User: A lone tryptophan sits among acidic loops and helical leucines at this site on a YHYH domain-containing protein from Bacteroidota. What does a nanobody need to bind there?

Target: MTHKNFIVTLFILTLFACSDDGEQNETTGASNTTTTSSNNSTSNNTSSVGGTDISILAEKFYYNSAVSVVVNDDNLVISAKDLPDHKSAYYNTNNPLYESYNEPNNPSFKLNPNNILEQDIVMTIPRFPKIDNSHESTPMGPMGVAVNSVAIFNQMAAPGDDILEELNTFDQYEGHPAPGGVYHYHIEPVWLTQTLGEDAFIGLLLDGFPVYGPVENSIRLTNEDLDDYHGHVHDTPEFPEGIYHYHITDELPWINGDGFYGTPGNITR

Starting nanobody: QLQLVESGGGLVQAGGSMRLSCAASRNILLYNLGWHRQAPGKQRELVAKIFDDDTDYADSVKGRFTISRDNTKNTVYLQMNSLKVEDTAVYYCAAQPRFRKTEYWGQGTQVTVSS

This is the structural model for those sequences.
Amino acid sequence: MTHKNFIVTLFILTLFACSDDGEQNETTGASNTTTTSSNNSTSNNTSSVGGTDISILAEKFYYNSAVSVVVNDDNLVISAKDLPDHKSAYYNTNNPLYESYNEPNNPSFKLNPNNILEQDIVMTIPRFPKIDNSHESTPMGPMGVAVNSVAIFNQMAAPGDDILEELNTFDQYEGHPAPGGVYHYHIEPVWLTQTLGEDAFIGLLLDGFPVYGPVENSIRLTNEDLDDYHGHVHDTPEFPEGIYHYHITDELPWINGDGFYGTPGNITR
Amino acid sequence: QLQLVESGGGLVQAGGSMRLSCAASRNILLYNLGWHRQAPGKQRELVAKIFDDDTDYADSVKGRFTISRDNTKNTVYLQMNSLKVEDTAVYYCAAQPRFRKTEYWGQGTQVTVSS
Repeated sequence: MTHKNFIVTLFILTLFACSDDGEQNETTGASNTTTTSSNNSTSNNTSSVGGTDISILAEKFYYNSAVSVVVNDDNLVISAKDLPDHKSAYYNTNNPLYESYNEPNNPSFKLNPNNILEQDIVMTIPRFPKIDNSHESTPMGPMGVAVNSVAIFNQMAAPGDDILEELNTFDQYEGHPAPGGVYHYHIEPVWLTQTLGEDAFIGLLLDGFPVYGPVENSIRLTNEDLDDYHGHVHDTPEFPEGIYHYHITDELPWINGDGFYGTPGNITR
Repeated sequence: QLQLVESGGGLVQAGGSMRLSCAASRNILLYNLGWHRQAPGKQRELVAKIFDDDTDYADSVKGRFTISRDNTKNTVYLQMNSLKVEDTAVYYCAAQPRFRKTEYWGQGTQVTVSS
């Protein structure tokens, strides 16, 4: 298996890398780069400056047979098998977690042709997440990982498909597999909110900012309560002094908004 | 949280038609939606329900009533044709989230069919 997938060809258009110093000039290559300048991140940032250590969240990834987290000085490395700890009609029928679909409130359910298969997802996520005013777009495919090892996807279906029609392929815990067996959540992972609580920590996006369920302080949030990136700054049980975090809602785009709030880390799979 | 407001009721002659509307205060995409009715002295009964494109009807209204939804307007409709006196009732819009037990109900609209 050789993956050298190297097709990365996208170039650095932003050679204008900004940043910190006052004077720049860039040269190329050599790094003398300049960094550019001023990245005026104007966030209001005192409360969301970044620098909050999220390593306390590592213990919340509870499904130890399928997910593990290594805490390093500057990042968390999360290795995830993408195997839910709940039952699904997408498991092979002789798997102990197989269960045929049975939800009377969704008579339109239909299985897609994929089954859950173990993955080898590795995400390297900032330990001290910080805002990034470029708000890089979320990718197709995994943009984060839930506490039960399952990949979190944004609201988009594959090109040419309609996510609203794909709702009928979500199992009763709101996940389904993509080709290659990649099980994932586009929308509230109801197993997690039912078993951990609707106000619980649910998972991390690649930028290191946490995702919480749809309730905060006994109030069910809506998109009008959140910013364009589907989050806000507020205290949480894990961060009583406050942290920027995403919330799930029952309105599109459900989990993430118009891009990452912070700088995303890396993923291999 | 979700509020439902029905409209369109009133008095109609037997054999006539009427359309009820139910406006929701928020997005209804992930809800089972339905119409129920309660005639005087009777228990409330399901008339029609819709989830996505799947519809189901009580036997007493099949062929005469049609439920539909417009997700861009967050509205569900009940078209009632060939009305009979026994269709006289208060009609209620109801919504239930796909994976929750909570039901939301409108206040009801009176439909009176006179002979």

Model: We can compare each design with the parent sequence, meaning the best so far. Structures and binding effects alike are computed, so treat them as plausible guesses rather than measurements. Numbering runs sequentially along each chain, not by an antibody scheme.

User: For binding, is the D52E variant in CDR2 an upgrade or a downgrade?

Model: Neither; it is predicted to be a sideways move. Both acids hydrogen bond to target N168, so the extra length seems to add little, and binder F51 loses its packing against target P107. The parent sequence keeps D52.

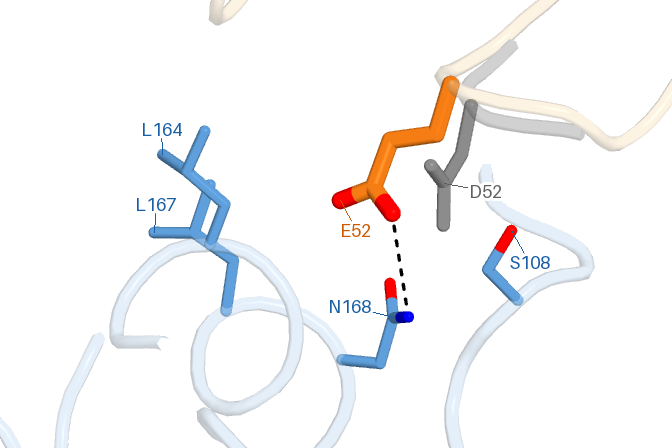
D52E near target L164, L167 and N168, with the old side chain gray, the new one orange and target residues blue. These views use one predicted model apiece and draw its polar contacts as dashes; the text follows the consensus of the predictions, so the two can differ.

User: Can you tell me whether F51E, next door, improves or worsens binding?

Model: It worsens predicted binding. F51 rests against the target's loop residues N106 and P107, while the glutamate design cannot be placed reliably. Adding negative charge near an acidic target may be the problem.

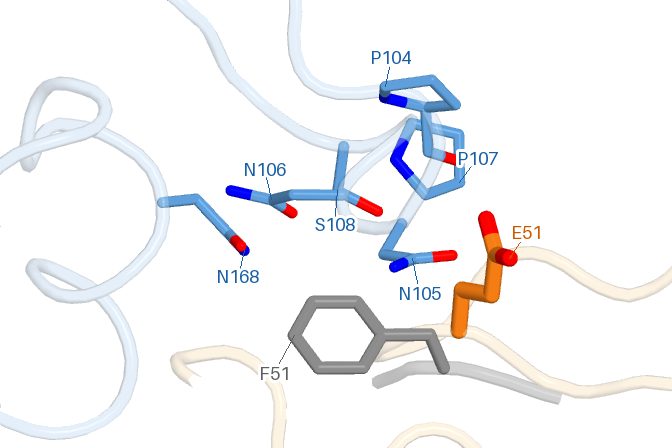
F51E laid onto the parent's pose, beside target N105, N106 and P107.

User: What happens to affinity when D52L is introduced?

Model: Predicted affinity rises. Position 52 trades its hydrogen bond to target N168 for packing against target L167, suggesting that this helix suits a hydrophobic partner. Elsewhere, binder R26 moves its packing from target T222 to R220 despite their like charges, binder N27 meets target E251, and binder F51 leaves target P107. D52L joins the parent sequence.

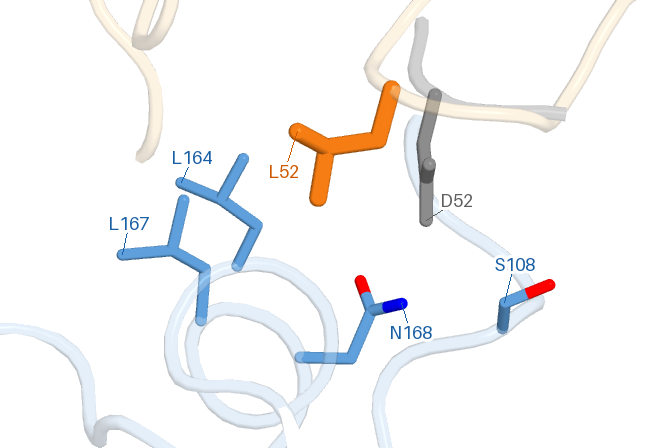
D52L beside target S108, L164, L167 and N168.

User: Is K49H, also in CDR2, an upgrade or a downgrade?

Model: A large predicted downgrade. Lysine hydrogen bonds to target N105, whereas the shorter histidine finds no lasting partner. The nanobody shifts, and its F51 and D54 lose contacts with target N106 and the S108 backbone, respectively. Lysine's reach may help position CDR2.

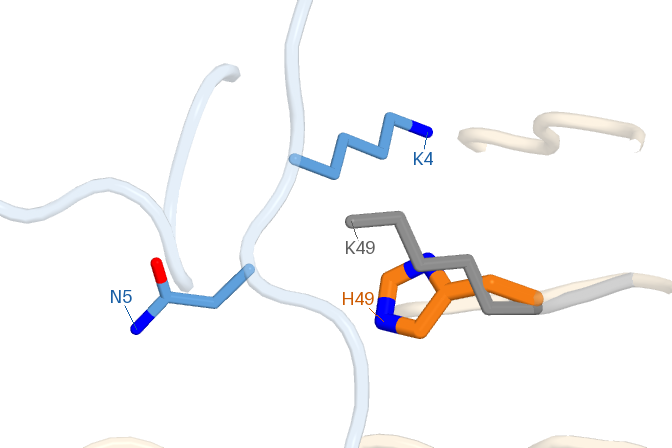
K49H with the old binder laid onto the new pose, showing target K4 and N5.

User: Does pairing F51A with R100K in CDR3 improve or worsen binding?

Model: It improves modelled binding. Alanine gives up the ring's packing against target N106 and only grazes N105 and S108. Binder R100 merely brushes target V190 and Q194 in the parent, while K100 forms salt bridges with target E188 and E198, though near the positive R220.

The pose changes too: binder Y31 and N32 gain hydrogen bonds to target D250 and the N105 backbone, and binder F99 settles against target N106. Both replacements carry forward, and neither can take the credit alone.

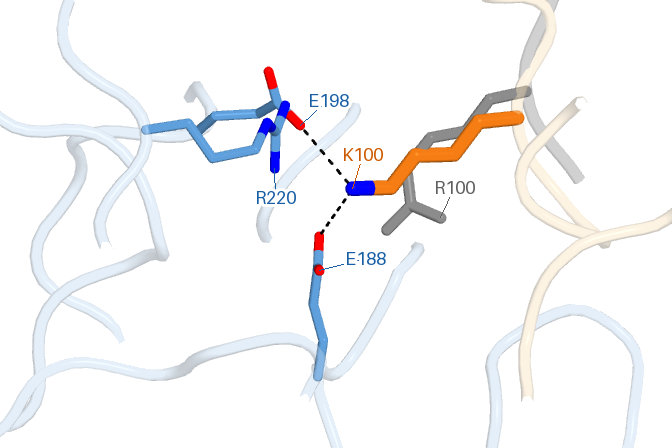
R100K near target E188, E198 and R220, with the old binder laid onto the new pose.

User: What happens to affinity with L30F in CDR1?

Model: Computed affinity falls sharply. L30 nestles against target L167 and I187, but phenylalanine leaves the complex without a trustworthy arrangement. Both are hydrophobic, so the ring's size or shape is the likely difficulty.

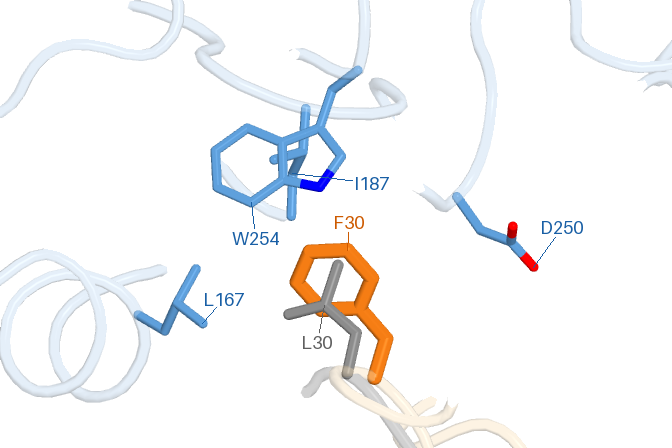
L30F among target L167, I187, D250 and W254.

User: Is R26D, in the same loop, an upgrade or a downgrade?

Model: A large downgrade in the prediction. R26 lies against target R220 and forms a salt bridge with target D250. Aspartate might seem a better neighbour for R220, but no dependable pose emerges. Plausibly it loses the bridge and repels the target's D250 and E251.

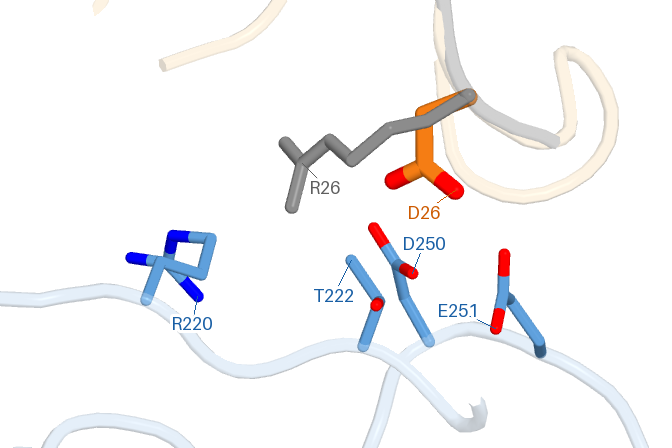
R26D laid onto the parent's pose, near target R220, T222, D250 and E251.

User: Do L52V and D54L together improve or worsen binding?

Model: They are expected to worsen it. The shorter valine loses the packing against target L167 and only skims L164 and N168. Binder L54 still meets target P107 but lacks aspartate's hydrogen bonds to the side chain and backbone of target S108. In the shifted pose, binder L29 and L30 gain packing against target L164 and D250, apparently too little to compensate. Either replacement could be responsible.

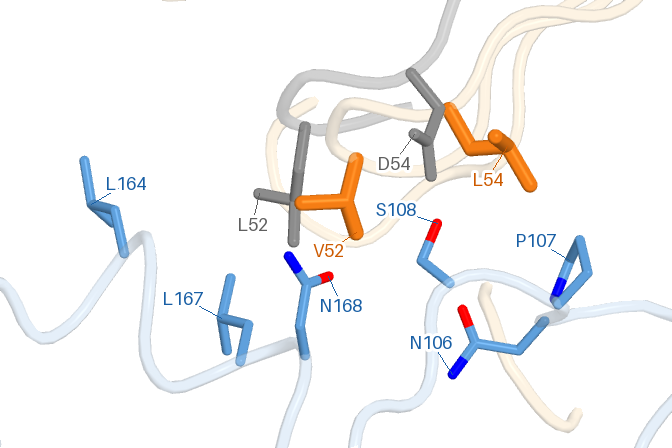
L52V and D54L near target P107, S108, L164, L167 and N168.

User: What happens to affinity when L30M and Y31R enter CDR1?

Model: Predicted affinity falls steeply. Methionine loses leucine's hold on target L167 and I187, and arginine exchanges tyrosine's hydrogen bond to target D250 for packing against N105. The nanobody moves and gains some contacts, including its L29 against target W254, but its F99 leaves target E103 and N106. The two replacements' effects cannot be separated.

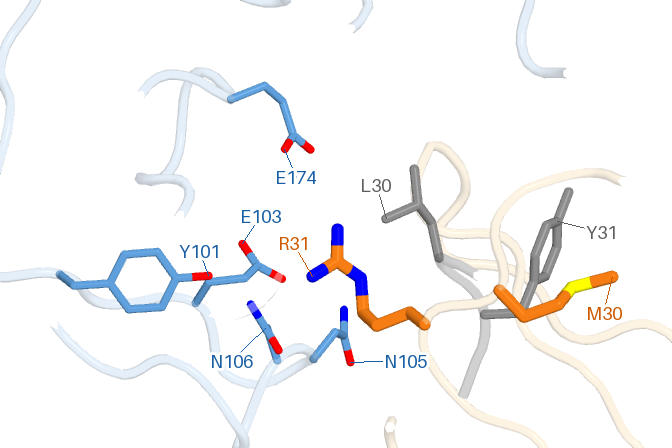
L30M and Y31R with the old binder laid onto the new pose, showing target E103, N105 and N106.

User: Is R98K with E103Y, both in the binder's CDR3, an upgrade or a downgrade?

Model: A large computed downgrade. R98 hydrogen bonds to the backbone of target L167 and forms a salt bridge with target E174, while binder E103 has no consistent target partner. The new design's placement is uncertain. Lysine may be unable to make both of arginine's interactions, though E103Y could also contribute.

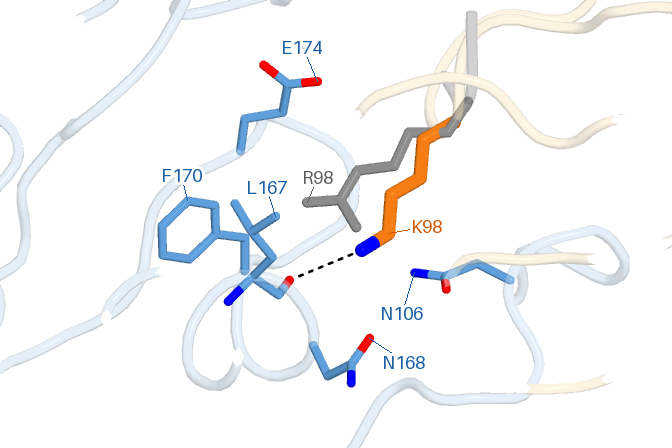
R98K near target L167, N168, F170 and E174.

User: Can you tell me whether F99K with K100Y improves or worsens binding?

Model: The pair worsens predicted binding. F99 lies against target E103, N106, D171, Q172 and E174. Lysine keeps part of that packing and hydrogen bonds to target Y101 and the D171 backbone. Binder Y100 hydrogen bonds to target E188 and T193 and touches V190 and Q194, but forfeits the salt bridges. The new contacts seem a poor exchange for the old.

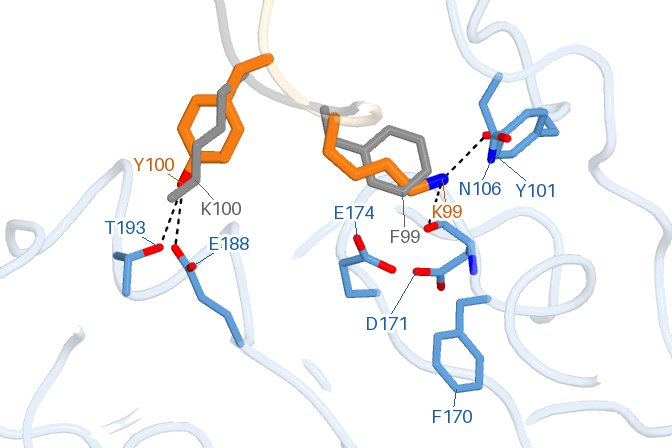
F99K and K100Y near target Y101, D171, E174, E188 and T193.

User: What does L29I in CDR1 do to affinity?

Model: Modelled affinity rises. Leucine packs against target L167, while isoleucine reaches both L164 and L167, so its earlier branch appears to fit this helix better. Nearby, binder L30 gains target W254, binder R26 moves its packing from target R220 to E251, and the backbone of binder N27 hydrogen bonds to that glutamate. The parent sequence takes L29I.

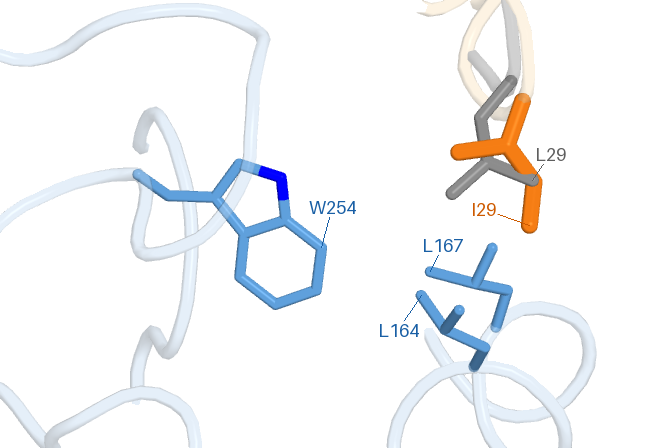
L29I beside target L164, L167 and W254.

User: Is P97L in CDR3 an upgrade or a downgrade?

Model: A predicted upgrade. Proline makes no persistent target contact, and leucine only brushes target E188, R220 and D250, while binder K100 gains packing against target E188. These contacts hardly explain the gain; removing proline's constraint may let the loop settle better. P97L carries forward.

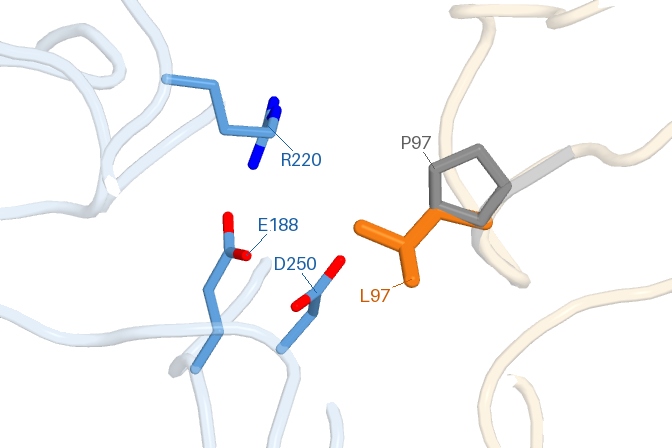
P97L near target E188, R220 and D250, with the old binder laid onto the new pose.

User: Does F99N improve or worsen binding?

Model: It worsens computed binding. The ring spans target Y101, E103, N106, D171, Q172 and E174. Of these, asparagine retains E103, Q172 and E174, adding a hydrogen bond to the last. As the pose changes, binder N32 and L52 lose contacts with target N106 and S108. Broad coverage seems to matter even on this polar surface.

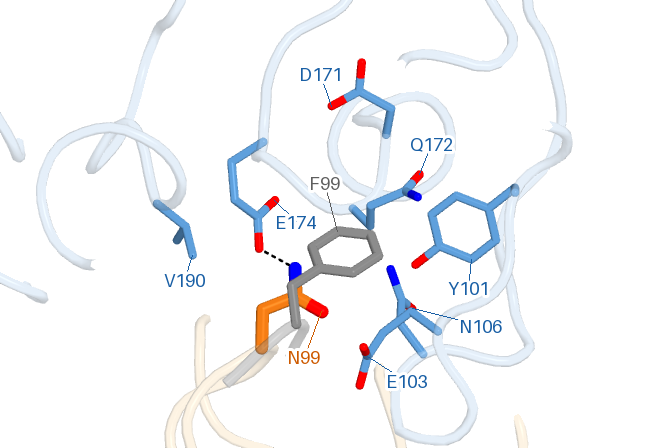
F99N among target Y101, E103, N106, D171, Q172 and E174.

User: What happens to affinity when K100R restores the original arginine?

Model: Predicted affinity holds steady. Lysine forms salt bridges with target E188 and E198, and arginine with E174 and E188. Binder K49 and T102 also gain hydrogen bonds to target N105 and R220, without evident net benefit. Either positive side chain seems to serve, and the parent sequence keeps K100.

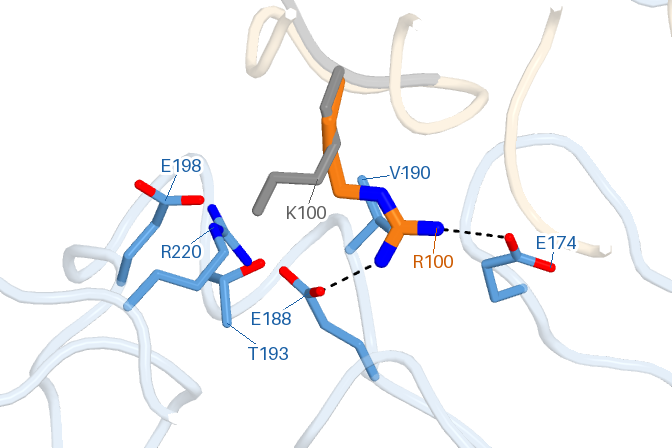
K100R near target E174, E188, V190 and E198.

User: Which design is best overall?

Model: The one carrying L29I, F51A, D52L, P97L and R100K. It is predicted to bind far better than the starting nanobody, with a confidently modelled interface.

Its sequence: QLQLVESGGGLVQAGGSMRLSCAASRNIILYNLGWHRQAPGKQRELVAKIALDDTDYADSVKGRFTISRDNTKNTVYLQMNSLKVEDTAVYYCAAQLRFKKTEYWGQGTQVTVSS

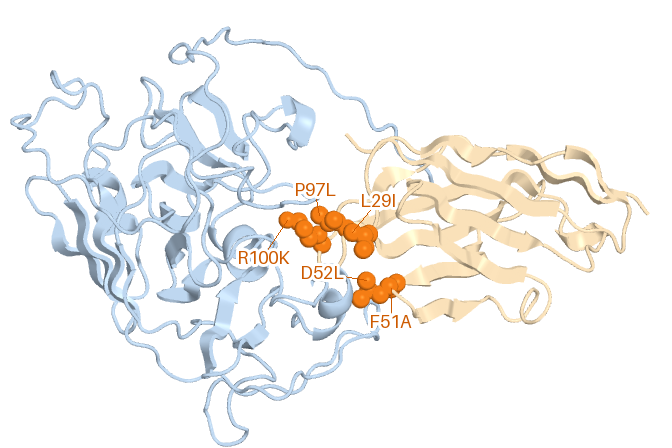
The final complex, with the target pale blue, the binder pale orange and side chains that differ from the start as orange spheres.

User: What does this target want from a binder?

Model: The predictions favor well-fitted aliphatic side chains around target L167: binder I29, L30 and L52, with L30 also reaching the target's tryptophan, W254. Around that patch they favor positive residues facing target acids: binder R26 at D250, R98 at E174, and lysine or arginine at position 100 beside E188. A broad aromatic ring suits binder position 99, while binder Y31 and D54 supply hydrogen bonds to target D250 and S108. Leucine is preferred to proline at binder position 97, and alanine is accommodated at 51.

They disfavor acids at binder positions 26 and 51, phenylalanine at 30, histidine at 49 and asparagine at 99. The case for keeping Y31, D54 and R98 is less certain, because each is replaced only alongside another residue.